The target is a GYD domain-containing protein from Rhodobacterales. Its binding site is mostly helical, with an adjoining loop and a short stretch of strand.

Target sequence: MTLQLLCSFTATDDGWQAAYDQSAETRAQAGLTQLQLWRAADEPGTVWALYGVNDRAKAQGWLDGAAQLSGGRVASASFLTTL

The binder is a nanobody, with recognition loops CDR1, CDR2 and CDR3, and starts as: QVQLQESGGGLVQAGGSLRLSCAASGTIDGIRYMGWYRQAPGKERELVAGIASNGFINYADSVKGRFTISRDNAKNTVYLQMNSLKPEDTAVYYCAVARKVDERGLRYDGYWGQGTQVTVSS

The two are predicted to dock like this:
Amino acid sequence: MTLQLLCSFTATDDGWQAAYDQSAETRAQAGLTQLQLWRAADEPGTVWALYGVNDRAKAQGWLDGAAQLSGGRVASASFLTTL
Amino acid sequence: QVQLQESGGGLVQAGGSLRLSCAASGTIDGIRYMGWYRQAPGKERELVAGIASNGFINYADSVKGRFTISRDNAKNTVYLQMNSLKPEDTAVYYCAVARKVDERGLRYDGYWGQGTQVTVSS
């Protein structure tokens, strides 16, 4: 089973979606494949994303950098494997 | 409390080269990412290139093959070698740093340089 990454973003800025879409290339270079994208039903300033992880070191580099310097910031991140 | 000092910008003719430098000082422990962003008049700031402390490197597609990012860890300095410059590379270039402030959490602080002008004439 493949490695996955579950992230949440603080996404209160009206431009968050556009900025997120513009960074798709950066996520691809980090080996991330978007599997799901959700807005939290009870917390509308929070977005959740699930990614397939093709390279853990690249995904960590993304978390350490581009994810923090783009629009909305990553609020949580967990690397996950299927039971 | 990270201070960033950029240098190396200027005016150059198309096809020319420049090398940008950005030295980080102050509270530099915990720096996990250093990179370059640029902003042309009337456009949004965009990523140019970045390098993570674990060796991950990313480039904007528009500069791939022409620009090279590198880092000197002993000097806490990131470099951007810009070759085959084009008029569309004209922008203010900003150094950016992400510093991890919570080793167990996911809290980062972002720091930005004052910017250095790169102008590429035809």
């Amino acid at each position: 089973m493949t490695l996955q990454l579950l992230c949440s973003f603080t996404a209160t800025d009206d431009g968050w979606q556009a900025a997120y879409d513009q960074s798709a290339e950066t996520r691809a270079q980090a080996g991330l494949t978007q599997l799901q994208l959700w807005r939290a039903a009870d917390e509308p300033g929070t977005v959740w994303a699930l990614y397939g992880v093709n390279d853990r070191a690249k995904a960590q580099g993304w978390l350490d950098g581009a994810a923090q310097l783009s629009g909305g910031r990553v609020a949580s991140a967990s690397f996950l494997t299927t039971l | 409390q990270v201070q960033l000092q950029e240098s190396g910008g200027g005016l150059v003719q198309a096809g020319g080269s420049l090398r940008l430098s950005c030295a980080a000082s102050g509270t530099i422990d915990g720096i996990r990412y250093m990179g370059w962003y640029r902003q042309a008049p009337g456009k949004e700031r965009e990523l140019v290139a970045g390098i993570a402390s674990n060796g991950f490197i990313n480039y904007a597609d528009s500069v791939k093959g022409r620009f090279t990012i590198s880092r000197d860890n002993a000097k806490n300095t990131v470099y951007l070698q810009m070759n085959s410059l084009k008029p569309e590379d004209t922008a203010v270039y900003y150094c950016a740093v992400a510093r991890k402030v919570d080793e167990r959490g996911l809290r980062y602080d972002g720091y930005w340089g004052q910017g250095t002008q790169v102008t590429v004439s035809s």

Residues are numbered sequentially along each chain, not by an antibody scheme. All structures and outcomes here are computed, and none is measured. Each round changes the incumbent, the best design so far.

## Round 1

Problem: Tyr59→Gln in CDR2 comes with Asp109→Gln in CDR3. Tyr59's backbone hydrogen-bonds to target Gln29, while Asp109 only grazes target Arg73. Where does the variant stand in predicted binding?

Solution: About level with the incumbent, which stays. Gln59 keeps the backbone bond, and Gln109 makes no lasting contact. Neither original side chain appears essential.

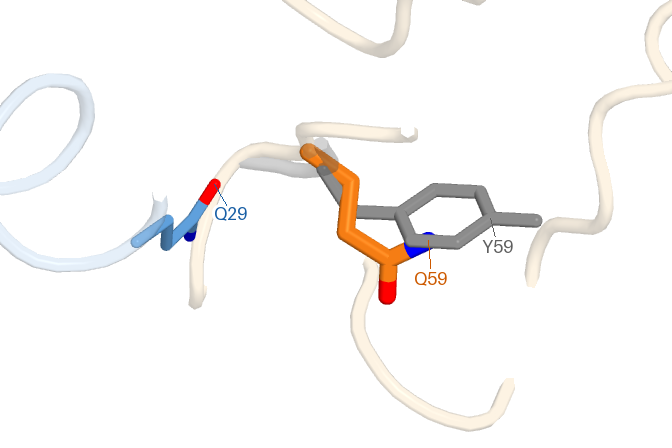
Tyr59→Gln beside Gln29, with the old side chain gray, the new one orange and target residues blue. These views use one predicted model apiece and draw its polar contacts as dashes; a bond that most other predictions lack is treated as absent in the text.

## Round 2

Problem: Tyr108 in CDR3 lies against target Asp64 and Gln68, hydrogen-bonds to Asp64, and bonds through its backbone to target Arg73. Does Tyr108→Asp weaken predicted binding?

Solution: Yes, greatly. The variant cannot be placed reliably on the target. Losing the ring and putting a negative charge near Asp64 probably both hurt.

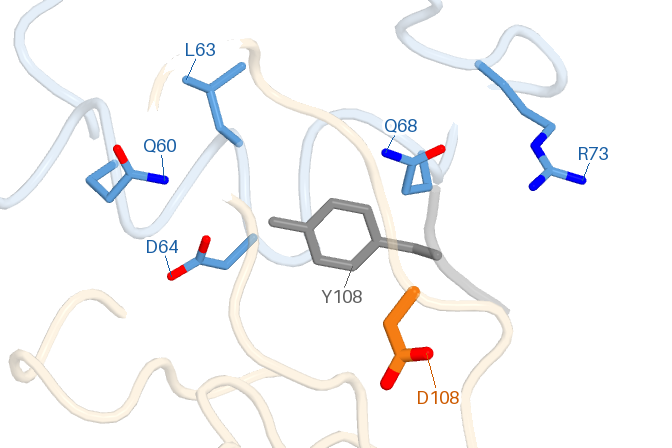
Tyr108→Asp with target Asp64, Gln68 and Arg73.

## Round 3

Problem: Asn54 in CDR2 hydrogen-bonds to the backbone of target Ala57. After Asn54→His, how well is the binder expected to bind?

Solution: Less well than before. His54 loses that bond and merely brushes target Asp64, and binder Tyr108 loses its backbone bond to target Arg73. The ring may be unable to put a donor where the amide did.

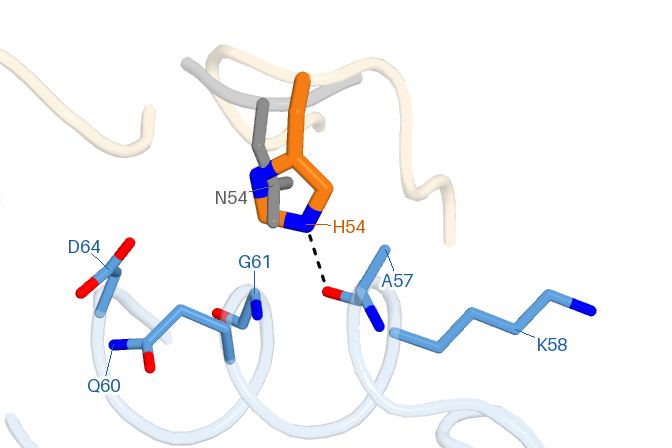
Asn54→His with target Ala57, Gly61 and Asp64.

## Round 4

Problem: Tyr108→Trp enlarges the ring that meets target Asp64 and Gln68, removing its hydroxyl. Does the modelled grip weaken or strengthen?

Solution: It weakens. Trp108 still rests against both residues but lacks the hydrogen bonds to target Asp64 and Arg73. A new salt bridge from binder Arg32 to Asp64 does not compensate, suggesting that tyrosine's polar contacts matter.

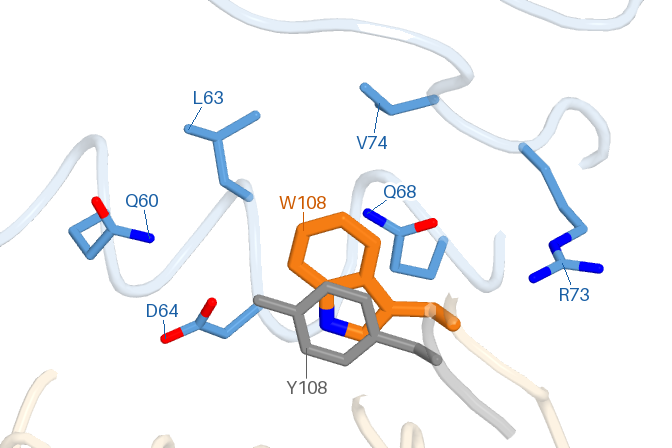
Tyr108→Trp with target Asp64, Gln68 and Arg73.

## Round 5

Problem: Asn54→Asp swaps the amide bonded to target Ala57's backbone for a carboxylate. Would this strengthen the predicted grip?

Solution: No, it weakens it sharply, leaving no trustworthy arrangement of the complex. Aspartate has nearly asparagine's shape, but its charged side chain cannot donate a hydrogen bond, which is probably what this spot needs.

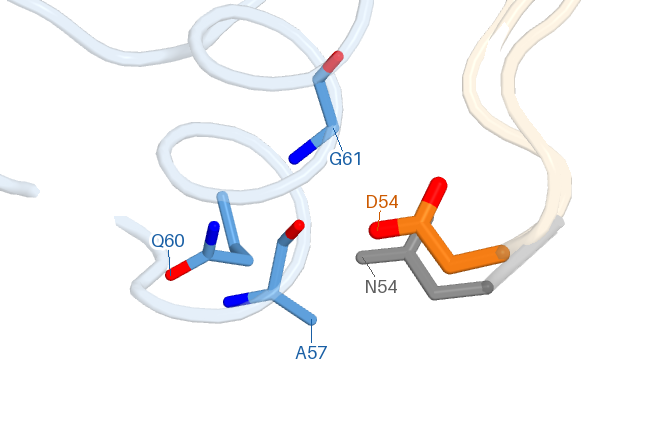
Asn54→Asp with target Ala57, Gln60 and Gly61.

## Round 6

Problem: Tyr108→Leu puts a branched hydrocarbon where tyrosine meets target Asp64, Gln68 and Arg73. Where does this variant stand in computed binding?

Solution: Far behind the incumbent, with its position on the target uncertain. Leucine offers neither the reach nor the polar tip that this patch seems to need.

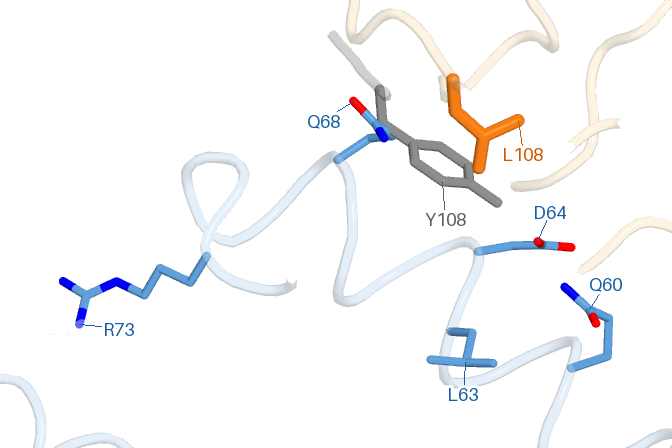
Tyr108→Leu with target Asp64, Gln68 and Arg73.

## Round 7

Problem: Tyr59→Phe removes the hydroxyl from a residue whose backbone bonds to target Gln29. Does it weaken predicted binding?

Solution: No, binding looks unaffected, and the incumbent stays. Phe59 keeps the bond, as Gln59 did, which fits a contact largely indifferent to the side chain.

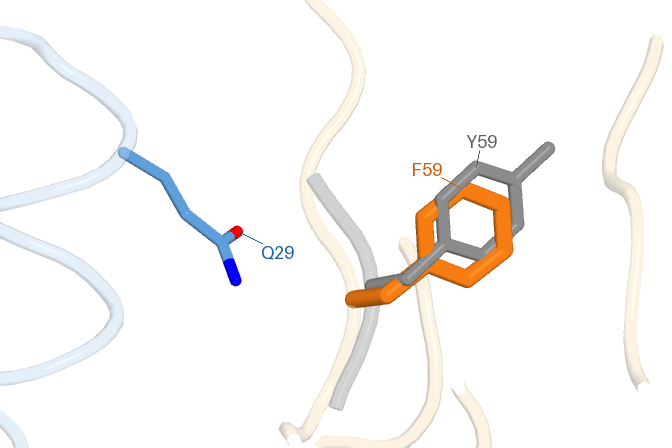
Tyr59→Phe beside target Gln29.

## Round 8

Problem: Leu106 in CDR3 rests on the target strand at Ser76 and Ala77. After Leu106→Val, how well is the binder predicted to bind?

Solution: About as well as before, so leucine stays. Val106 touches target Val74, Ala75 and Ser76, apparently trading one part of this surface for another.

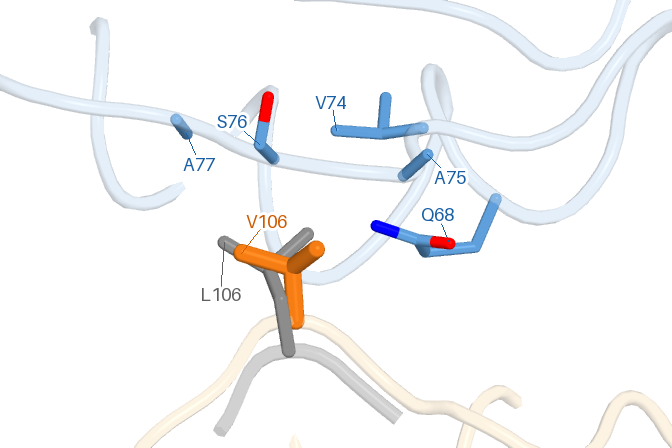
Leu106→Val with target Val74, Ala75, Ser76 and Ala77.

## Round 9

Problem: Asn54→Arg places a long, positive side chain where the amide bonds to target Ala57's backbone. Does the computed grip weaken or strengthen?

Solution: It weakens greatly, and no dependable binding mode emerges. Arginine can donate hydrogen bonds, but it is probably too long to make this one.

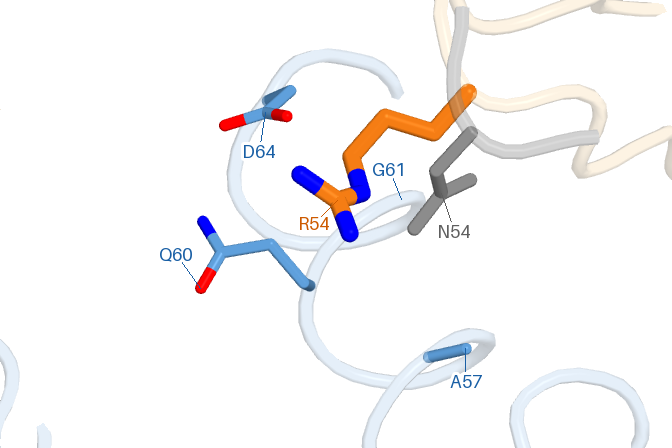
Asn54→Arg with target Ala57, Gly61 and Asp64.

## Round 10

Problem: Phe56 in CDR2 nestles among target Gln29, Ala30, Lys58, Gly61 and Trp62. Would Phe56→Ser strengthen the modelled grip?

Solution: No, it weakens it. Ser56 only skims target Ala57 and Lys58, probably leaving the ring's space unfilled. Binder Tyr33 gains contact with target Asp64, and binder Asp61 a hydrogen bond to Gln29, without offsetting the loss.

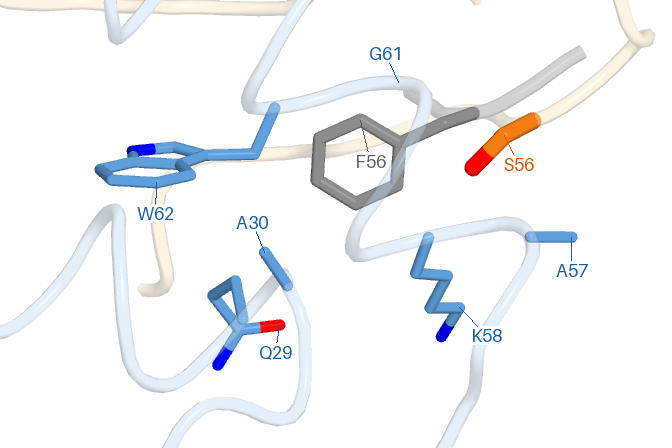
Phe56→Ser with target Gln29, Ala30, Lys58, Gly61 and Trp62.

## Round 11

Problem: Asn54→Tyr and Tyr59→Thr alter the residues that hydrogen-bond to target Ala57 and Gln29, respectively. Where does the pair stand in predicted binding?

Solution: Far behind the incumbent, with no credible placement on the target. Earlier rounds make position 54 the likelier cause, but neither change is tested alone.

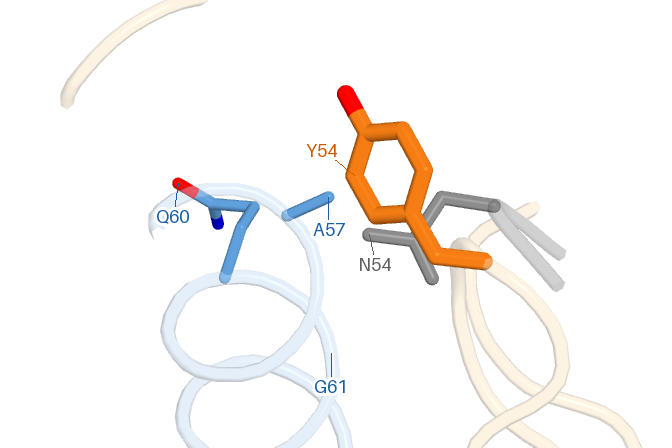
Asn54→Tyr with target Ala57, Gln60 and Gly61.

## Round 12

Problem: Tyr108→Arg brings a positive charge to where tyrosine touches target Gln68 and bonds to Asp64 and Arg73. Does it weaken computed binding?

Solution: Yes, it does. Arg108 lies along Asp64 and Gln68 and forms a salt bridge with Asp64, while binder Leu106 gains a backbone bond to Gln68. The Arg73 bond is gone, however, and charge pairing seems an incomplete substitute for a rigid ring with a hydroxyl.

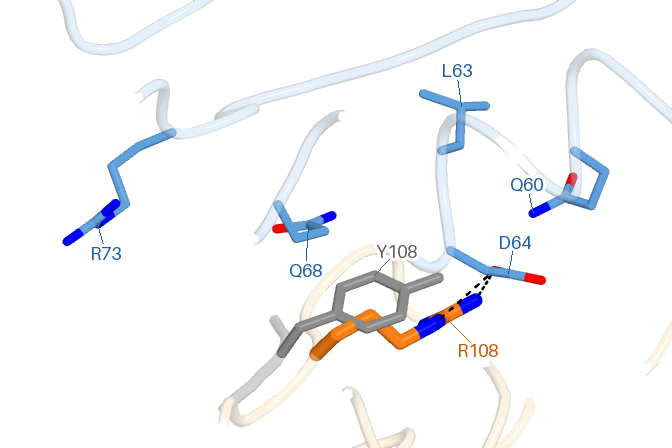
Tyr108→Arg with target Asp64, Gln68 and Arg73.

## Round 13

Problem: Arg32 in CDR1 leans against target Asp64. After Arg32→Lys, how well is the binder expected to bind?

Solution: About as well as before, and arginine stays. Lys32 makes the same contact, so either long, positive side chain appears to serve.

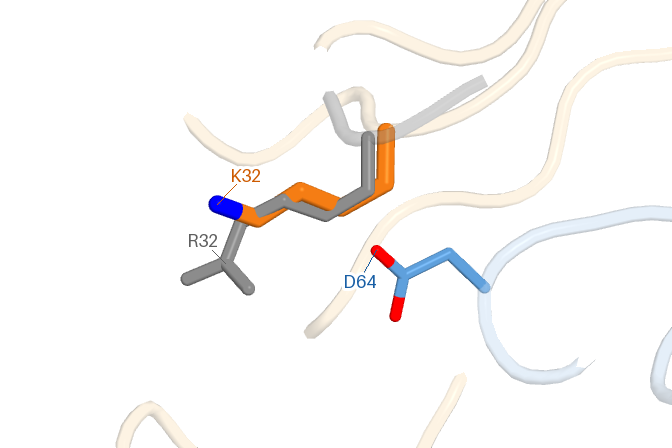
Arg32→Lys beside target Asp64.

## Round 14

Problem: Tyr33 in CDR1 covers target Gly65 and Leu69. Does Tyr33→Met weaken or strengthen the predicted grip?

Solution: It weakens it severely, and how the variant would sit is unclear. Glycine leaves the helix surface open, and a flat ring probably covers it better than flexible methionine.

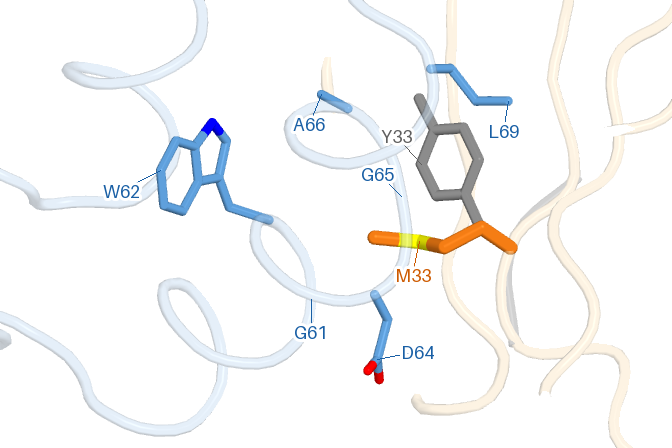
Tyr33→Met, laid onto the earlier design's pose, with target Gly65 and Leu69.

## Round 15

Problem: Ala98 in CDR3 touches target Leu69. Would Ala98→Val strengthen the modelled grip?

Solution: Yes, and this variant becomes the incumbent. Val98 keeps Leu69 and also reaches target Asp64, Gly65 and Gln68, while binder Arg32 gains a salt bridge with Asp64. The extra methyl groups probably fill spare room against the helix.

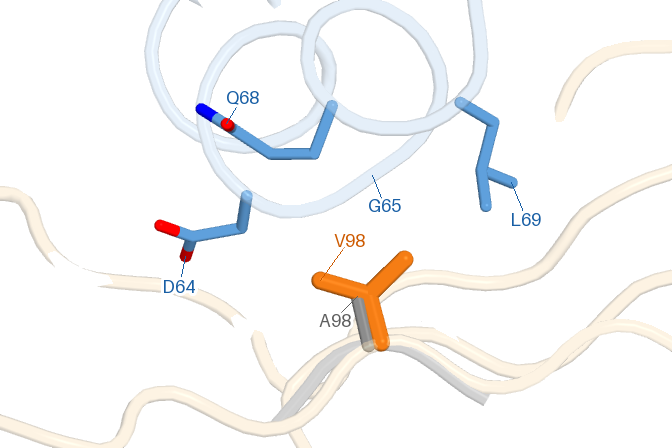
Ala98→Val with target Asp64, Gly65, Gln68 and Leu69.

## Round 16

Problem: Tyr33→Phe and Tyr108→Lys are made together. Tyr33 covers target Gly65 and Leu69, while Tyr108 touches target Gln68 and hydrogen-bonds to Asp64. Where does the variant stand in predicted binding?

Solution: Behind the incumbent. Phe33 preserves its contacts. Lys108 still touches both its neighbors, forming a salt bridge with Asp64 and a backbone bond to target Arg73. Binder Asp61 gains a bond to target Gln29, but binder Phe56 slips off Gln29, and Leu106 off target Ser76 and Ala77. The result resembles that of Arg108, though either change could be responsible.

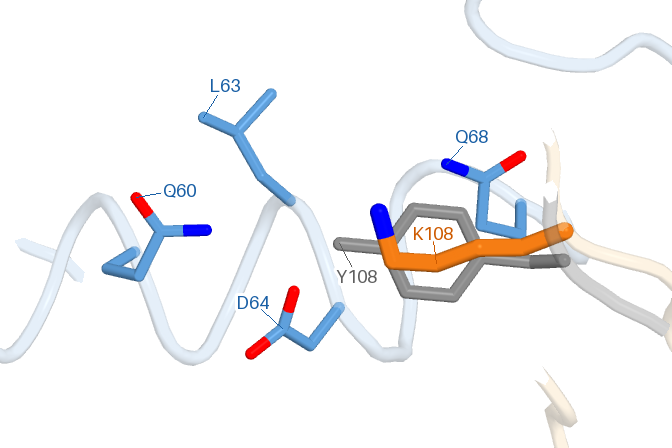
Tyr108→Lys with target Asp64 and Gln68.

## Round 17

Problem: Phe56→Tyr comes with Leu106→Phe. In the incumbent, Phe56 meets target Gln29, Ala30, Lys58 and Gly61, and Leu106 meets target Ser76 and Ala77. Does the pair weaken computed binding?

Solution: No, it strengthens it, and both changes join Val98 in the new incumbent. Tyr56 stays against Ala30, Lys58 and Gly61 and hydrogen-bonds to the backbones of Gln29 and Ala30. Phe106 spans target Val74 through Ala77. Target Gln29 also gains a bond from binder Asp61 and loses contact with binder Asn58. The added hydroxyl and the broader ring are both plausible contributors, and their effects cannot be separated.

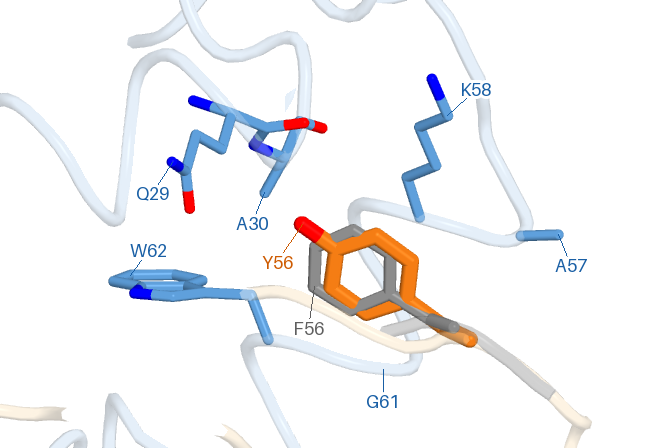
Phe56→Tyr with target Gln29, Ala30, Lys58 and Gly61.

## Round 18

Problem: Asn54→Gly and Tyr108→Leu replace the side chains bonded to target Ala57 and Asp64, respectively. After both, how well is the binder predicted to bind?

Solution: Far less well, with no convincing docked structure. Leu108 was very damaging alone in round 6, so this says little about glycine at 54.

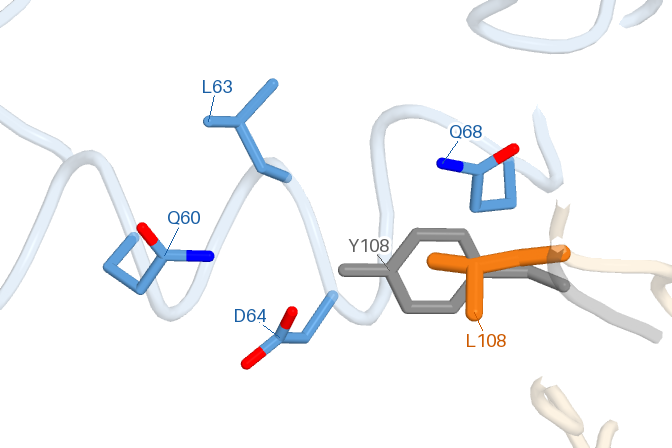
Tyr108→Leu with target Leu63, Asp64 and Gln68.

## Round 19

Problem: Gly110 in CDR3 has only glancing contact with target Leu69. Does Gly110→Pro weaken or strengthen the modelled grip?

Solution: It strengthens it, and proline is kept. Pro110 only brushes target Gln68, Leu69 and Arg73, while binder Phe106 gains contact with target Leu63. Proline's own contacts hardly explain the gain; it may stiffen CDR3 in a shape suited to binding.

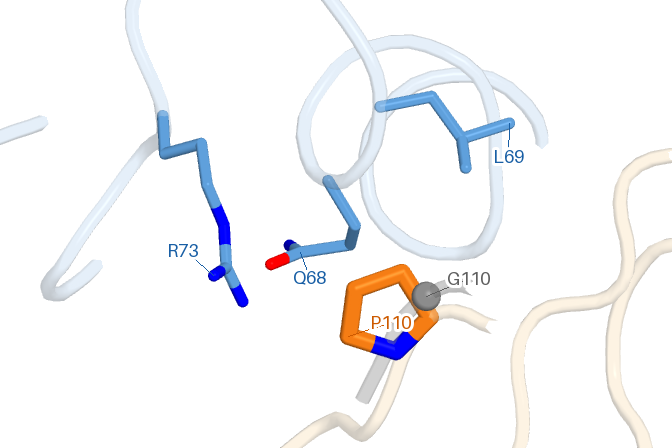
Gly110→Pro with target Gln68, Leu69 and Arg73.

## What the target wants

The best design overall carries Phe56→Tyr, Ala98→Val, Leu106→Phe and Gly110→Pro. It is predicted to bind far better than the starting design, with a confidently modelled interface.

Final sequence: QVQLQESGGGLVQAGGSLRLSCAASGTIDGIRYMGWYRQAPGKERELVAGIASNGYINYADSVKGRFTISRDNAKNTVYLQMNSLKPEDTAVYYCAVVRKVDERGFRYDPYWGQGTQVTVSS

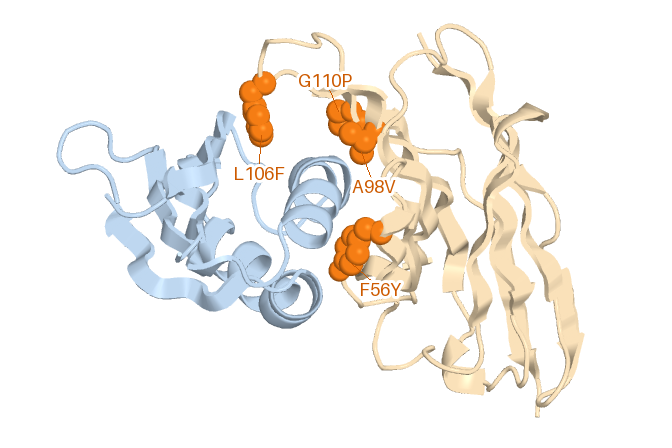
The final complex, with the target pale blue, the binder pale orange and side chains that differ from the start as orange spheres.

The predictions favor close coverage of the target helix around Gly65 and Leu69. That calls for a ring at binder position 33 and a compact hydrophobic valine at 98, supported by Tyr37, Ala96 and Trp112. Near target Asp64, they favor binder Tyr108, with its ring and hydrogen bond, and accept arginine or lysine at binder position 32.

In CDR2, they favor the small, neutral Asn54 against target Ala57's backbone and an aromatic residue at 56. Tyrosine there succeeds together with Phe106, which covers the target strand. Proline at binder position 110 also helps, perhaps through loop shape, while positions 59 and 109 appear to have some latitude.

The predictions argue against charged or bulky replacements for Asn54, serine at 56 and methionine at 33. They also disfavor every tested replacement for Tyr108, especially aspartate and leucine. Even those that form a salt bridge with target Asp64 leave the design behind one that keeps the tyrosine.